Reading the interface between a minibinder and a HicA-like toxin

A methionine sits among the strands of the HicA-like toxin from a bacterial HicAB toxin-antitoxin system, offering a greasy side chain in a largely polar site. This toxin is the target, and the binder is a 65-residue minibinder with three helices. All structures and outcomes here are computed predictions, untested by experiment.

Target: MSKIEKLLLKLRRKPAPTDFTWDDLITLTRRAGFNESCTGGSHYMFQHESGYLFRASKTHPSGLLKMYQIRGAIEALKAVGFIPEGSDDEN

Starting binder: QDGFTNAELARAFFALFRLAGRRLLREVERLFDEYDRRMEAAGSEAERRRLTREFFRRFLAIVRQ

Backbone model:
Amino acid sequence: MSKIEKLLLKLRRKPAPTDFTWDDLITLTRRAGFNESCTGGSHYMFQHESGYLFRASKTHPSGLLKMYQIRGAIEALKAVGFIPEGSDDEN
Amino acid sequence: QDGFTNAELARAFFALFRLAGRRLLREVERLFDEYDRRMEAAGSEAERRRLTREFFRRFLAIVRQ
């Protein structure tokens, strides 16, 4: 199983992970076609090739994603087609 | 606000990095801090989605001034 496949499984785990790191997010979003830019301090904008924007702030010192950030990352990855829409449901 | 597109957001993001002065960047940083706190305190996904839409609407307003 690839690193990206492992990260996707971790991100979408139920219940959601409490140990998803900023580095994990960077690895996953870069593979999905985002480029991140620091707008100041710990604040980042992730811009997809399509123009889609996803924002997140890095939590110091832990560097762990908060629950709402995990949910936002999943929504962003769906919006750009990296994760299929409706894959969270048993349809 | 509700009518903004990915293209509008992308243009605003590029404008922030190419044309923004220190004042504009500080405003965007304050907006981040405000919404980080509100997102963390939100009690529902509906409220979090509303806050996200509000953030980008205000972001567009800041960059377009």

Does F17P+E45A make the binder stick better to the target? Yes, predicted binding improves over the start. In helix 1 of the binder, F17 lies against target C38 and T39, whereas proline only grazes T39. In helix 3, alanine gives up E45's salt bridge to target R71. These losses do not explain the gain, but a shifted fit might: binder N6 now hydrogen-bonds to the target's G51 backbone, and binder F14 meets target S37. Both changes carry forward.

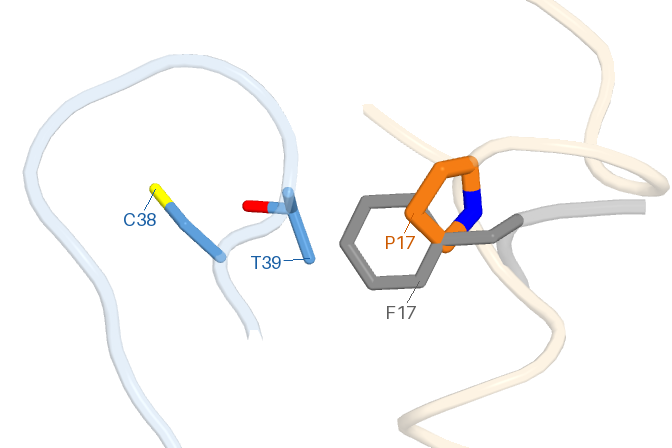
F17P beside target C38 and T39, with the old binder laid onto the new pose, the old side chain gray, the new one orange and target residues blue. Only one of the repeated predictions is pictured each time, with dashes for its possible hydrogen bonds; a bond that most other predictions lack is treated as absent in the text.

What happens when the binder carries D36E+E40A? Predicted binding deteriorates sharply against the best design so far, on which each mutant is built. In helix 2, D36 forms a salt bridge with target R55 and a hydrogen bond with target S57, while E40 pairs with target K66. The mutant cannot be placed reliably. Glutamate keeps the charge at 36 but may overreach, and alanine removes the charge at 40.

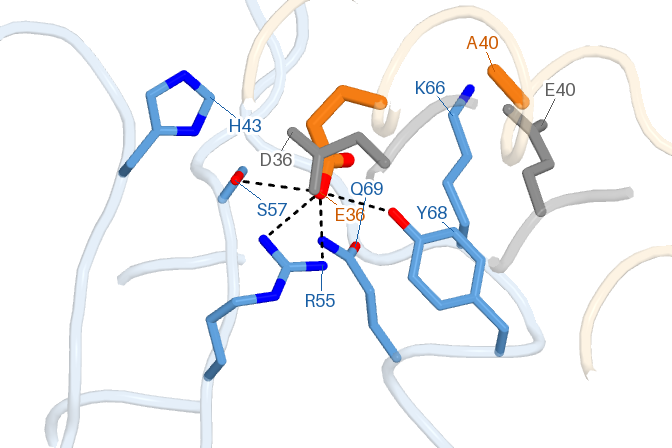
D36E+E40A near target R55, S57, K66 and Y68.

Does D33G+F56L compromise recognition of the target? Yes, modelled recognition is severely compromised, and no dependable pose emerges. Beforehand, D33 in helix 2 hydrogen-bonds to target H43, and F56 in helix 3 rests on target M45. Glycine cannot make that side-chain bond and may loosen the helix, while leucine offers less surface. Either could be responsible.

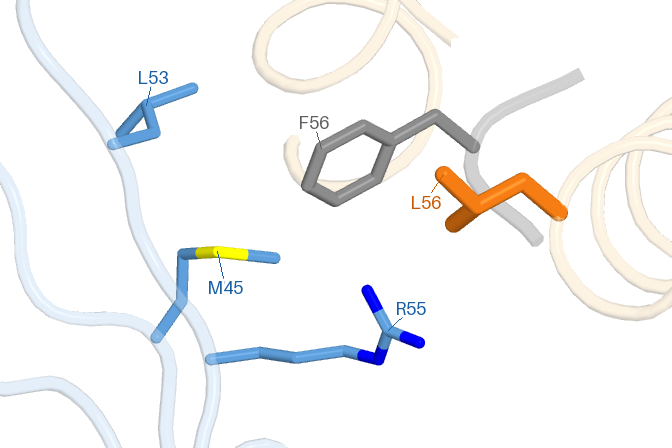
F56L beside target M45, L53 and R55.

Does the P17L+F56Y mutant lose affinity? Yes, much predicted affinity is lost. L17 only brushes target S37, C38 and T39, adding little over proline. Y56 leaves target M45 and merely skims target R55, perhaps because its hydroxyl fits poorly where phenylalanine sits. Binder N6 also loses its hydrogen bond to the target's backbone.

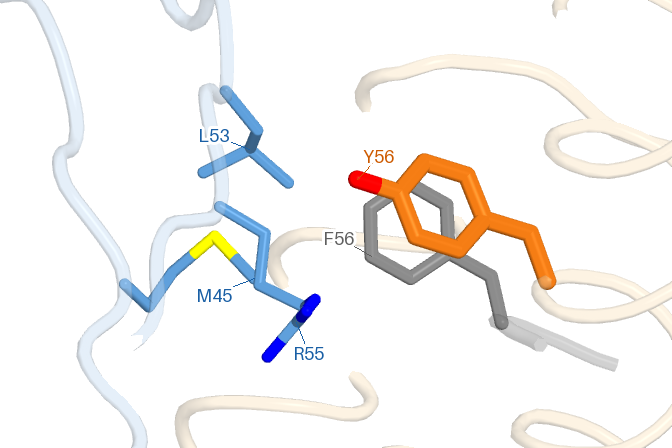
F56Y beside target M45, L53 and R55.

Does F13L+F56V hurt binding? Yes, binding is predicted to suffer badly. F13 in helix 1 spans target S37, T39, Y44 and M45, and binder F56 touches the same methionine. The mutant has no trustworthy pose, plausibly because the two smaller side chains neither cover the strands as the rings do nor offer hydrogen bonds in exchange.

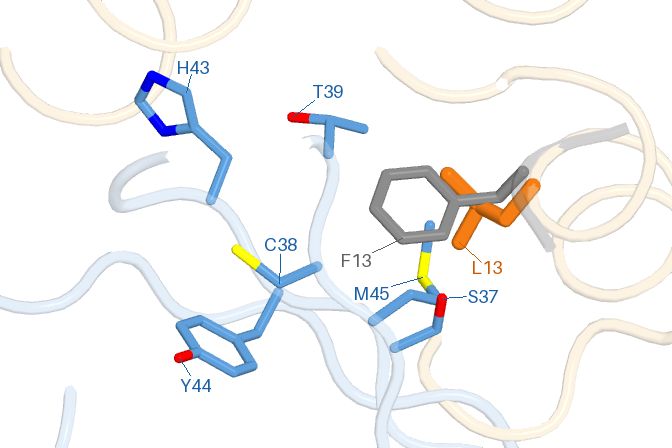
F13L laid onto the earlier design's pose, near target S37, T39, Y44 and M45.

What is the impact of F13N+A45R on binding strength? Computed strength increases. N13 trades the ring's broad coverage for contact with target M45 and L53 and a hydrogen bond to target Q47. Where binder A45 has no lasting contact, R45 forms a salt bridge with target E75 and touches target E90. A positive charge may suit these acidic neighbours, though neither change is isolated. This becomes the best design so far.

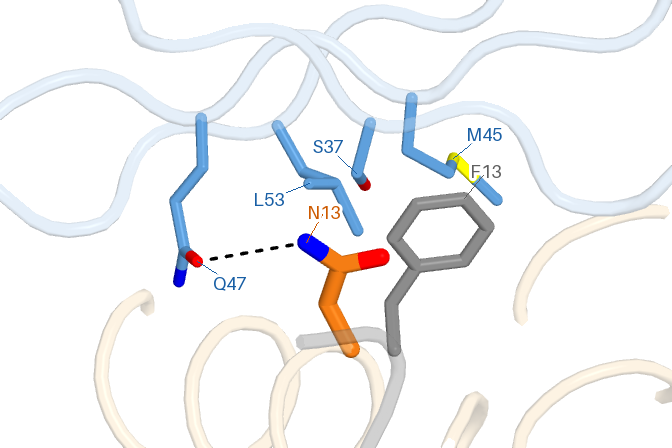
F13N near target M45, Q47 and L53, with the old binder laid onto the new pose.

Does A10N+E40L make the binder stick better? No, predicted binding is far worse, and the mutant's placement is uncertain. A10 in helix 1 lightly touches target Q47 and G51, where a larger asparagine may not fit. Leucine cannot keep E40's salt bridge with target K66. The two effects cannot be separated here.

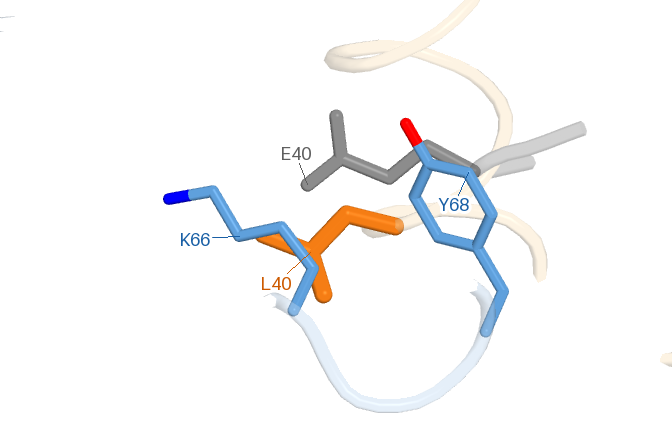
E40L beside target K66 and Y68.

What happens when the binder carries L9V+N13F? Predicted binding improves greatly. In helix 1, valine touches target L53 just as leucine does. The restored F13 gives up the hydrogen bond to target Q47 but spreads across target S37, C38, T39, Y44 and M45. Binder N6 regains its bond to target G51 and binder A10 meets target Q47, while binder Q1 lets go. The ring's coverage is a plausible cause, although valine may contribute. Both changes join the best design so far.

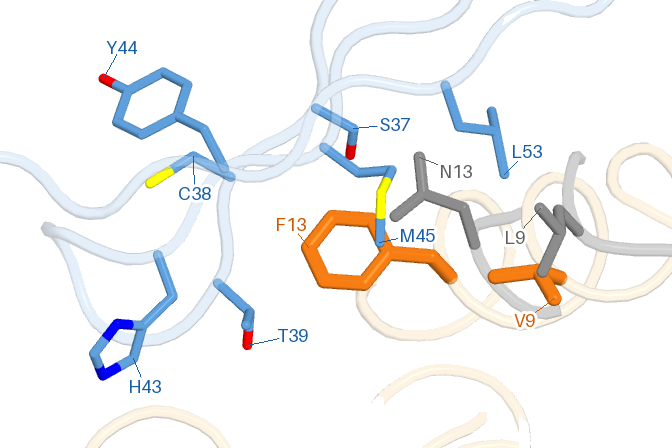
L9V+N13F near target S37, T39, M45 and L53, with the old binder laid onto the new pose.

Does F13Y+E40D compromise recognition? Yes, modelled recognition weakens. Y13 adds hydrogen bonds to the backbone of target S37, T39 and H43, but loses phenylalanine's contact with target C38 and Y44. The shorter D40 still reaches target K66 and Y68. The new bonds may not repay the cost of burying a hydroxyl, though the contacts do not settle the cause.

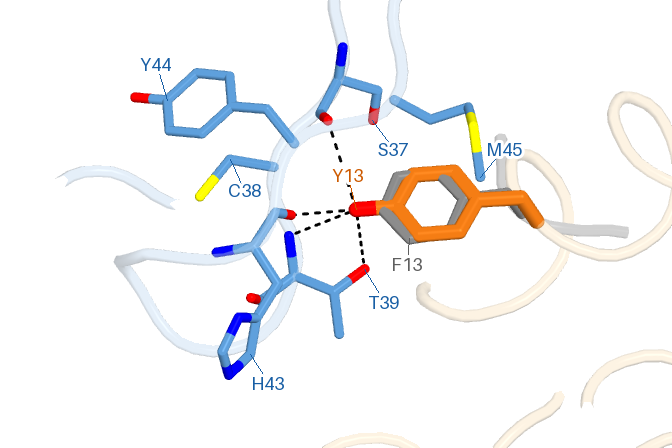
F13Y among target S37, T39, H43 and M45.

Does the N6E+M39W mutant lose affinity? Yes, computed affinity falls. E6 in helix 1 stays against target L53 but lacks the amide that donates a hydrogen bond to the target's G51 backbone. In helix 2, W39 keeps methionine's contact with target Y68 and adds target G72. Its bulk may shift that helix, since binder D33 and E40 lose their bonds to target H43 and K66.

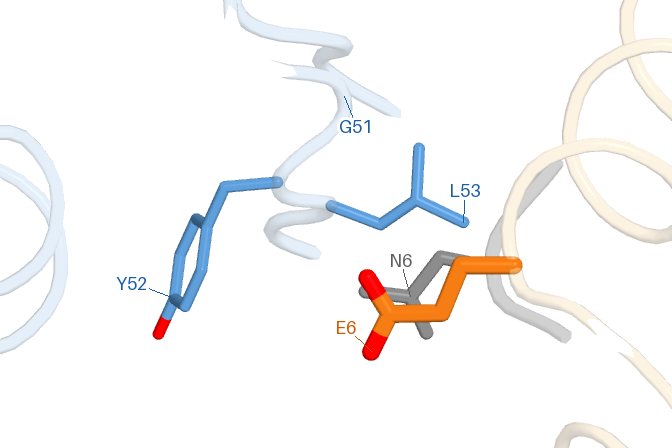
N6E beside target G51, Y52 and L53.

Does F55H+F56D hurt binding? Yes, binding is expected to suffer. In helix 3, F55 lies along target R55, which histidine hardly reaches. D56 abandons the ring's contacts with target M45 and L53 for a salt bridge to that arginine, while binder D36 loses its own. The mutant seems to sacrifice hydrophobic packing merely to exchange one salt bridge for another.

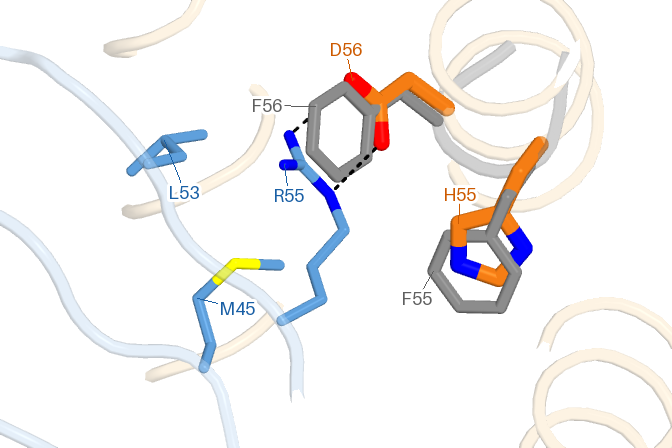
F55H+F56D near target M45, L53 and R55.

What is the impact of D36H+E40Q on binding strength? Predicted strength drops steeply, leaving no reliable pose. The changes remove the negative charges that pair with target R55 and K66. Histidine may also be the wrong shape to replace D36's hydrogen bond with target S57.

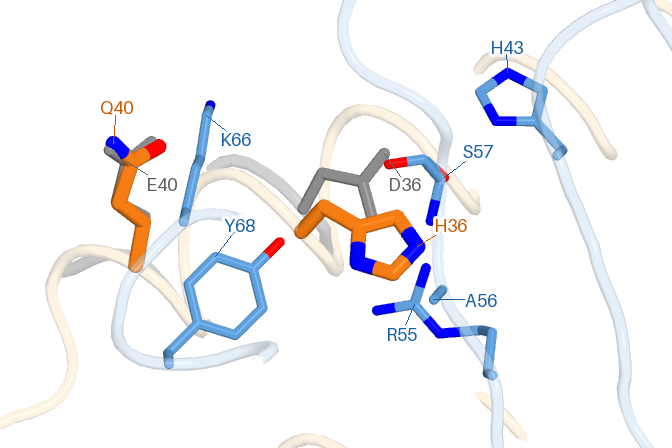
D36H+E40Q laid onto the earlier design's pose, near target R55, S57, K66 and Y68.

Does F14Y+F32Q make the binder stick better? No, modelled binding is much worse. F14 in helix 1 covers target E36, S37, M45 and Q47, whereas tyrosine keeps no lasting contact, perhaps for lack of room for its hydroxyl. In helix 2, Q32 retains the ring's contact with target H43 and hydrogen-bonds to target T39, but leaves target R55. Lost packing at either position could account for the decline.

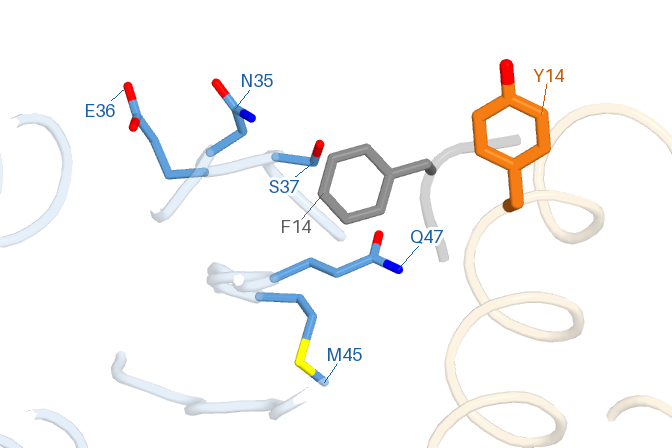
F14Y near target E36, S37, M45 and Q47.

What happens when the binder carries N6E+A10N? Predicted binding deteriorates severely, and no credible pose remains. Glutamate cannot donate N6's hydrogen bond to target G51, and asparagine may crowd target Q47, against which A10 sits. Each change also appears in an earlier weaker mutant, but neither is tried alone.

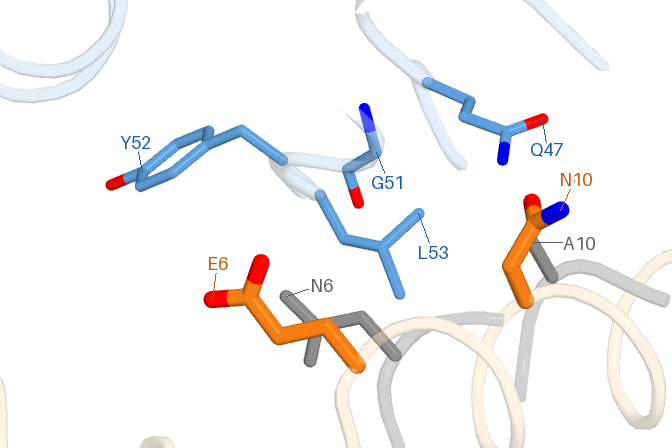
N6E+A10N near target Q47, G51, Y52 and L53.

Does L16M+E29Y compromise recognition? Yes, computed recognition declines. In helix 1, M16 settles against target T39, which leucine only grazes. In helix 2, Y29 keeps glutamate's contact with target H43 and adds target G40. The extra packing may be outweighed by losses nearby: binder D33 no longer hydrogen-bonds to target H43, and binder F14 leaves target E36.

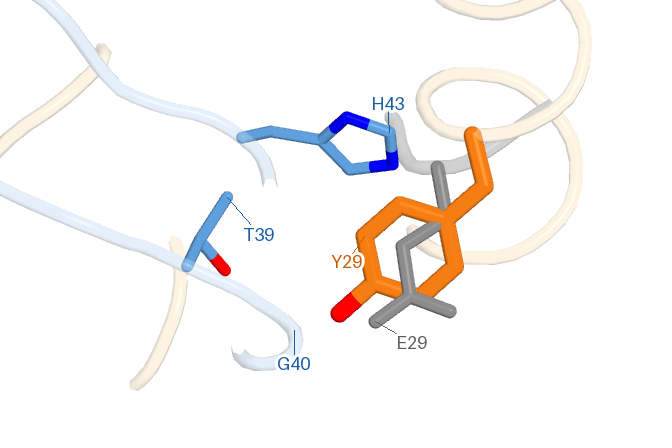
E29Y beside target T39, G40 and H43.

Does the E29D+E40A mutant lose affinity? No, predicted affinity is roughly preserved, and the best design so far stays unchanged. D29 hydrogen-bonds to target H43 in place of binder D33. A40 still touches target Y68 but loses the salt bridge to target K66. Unless D29 compensates, that bridge seems dispensable, which points to positions 36 and 10 in the earlier mutants that lose this charge.

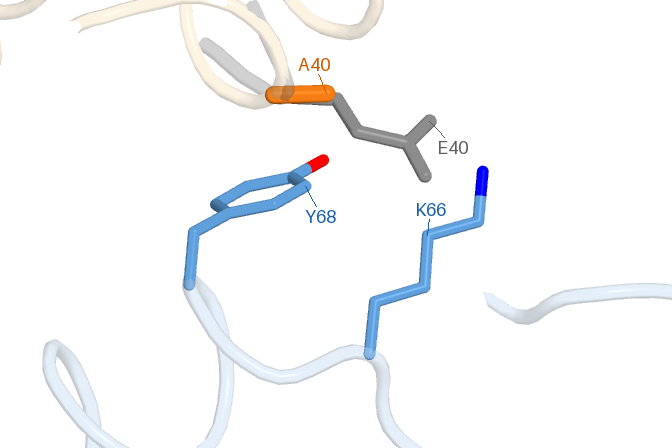
E40A beside target K66 and Y68.

The best design overall is the one made by L9V+N13F. It differs from the start by L9V+F17P+E45R and is predicted to bind far better, with a confidently modelled interface.

Final binder: QDGFTNAEVARAFFALPRLAGRRLLREVERLFDEYDRRMEAAGSRAERRRLTREFFRRFLAIVRQ

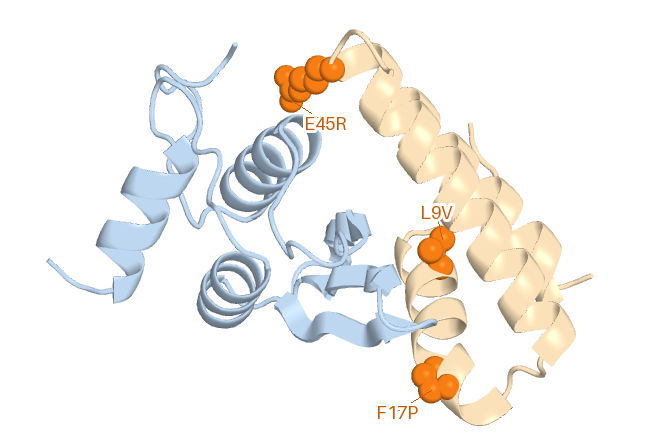
The whole final complex, with the target pale blue, the binder pale orange and the side chains that differ from the start as orange spheres.

The predictions favor a binder that covers the target's strands with phenylalanines: F13, F14 and F56 around target M45, and F32 and F55 against target R55. They also favor a short acid at binder position 36 for target R55 and S57, an amide at 6 for the target's G51 backbone, a small residue at 10, and an aspartate at 33 or 29 to bond with target H43. Positive charge on helix 3 appears to suit target E75, whose partner in the final design is binder R49, while the charge at 40 looks less essential. Mutants that replace D36, enlarge A10 or swap out F56 all fare worse, as do those with tyrosine at 13 or 14, so these are changes to avoid, bearing in mind that each is judged alongside a second change.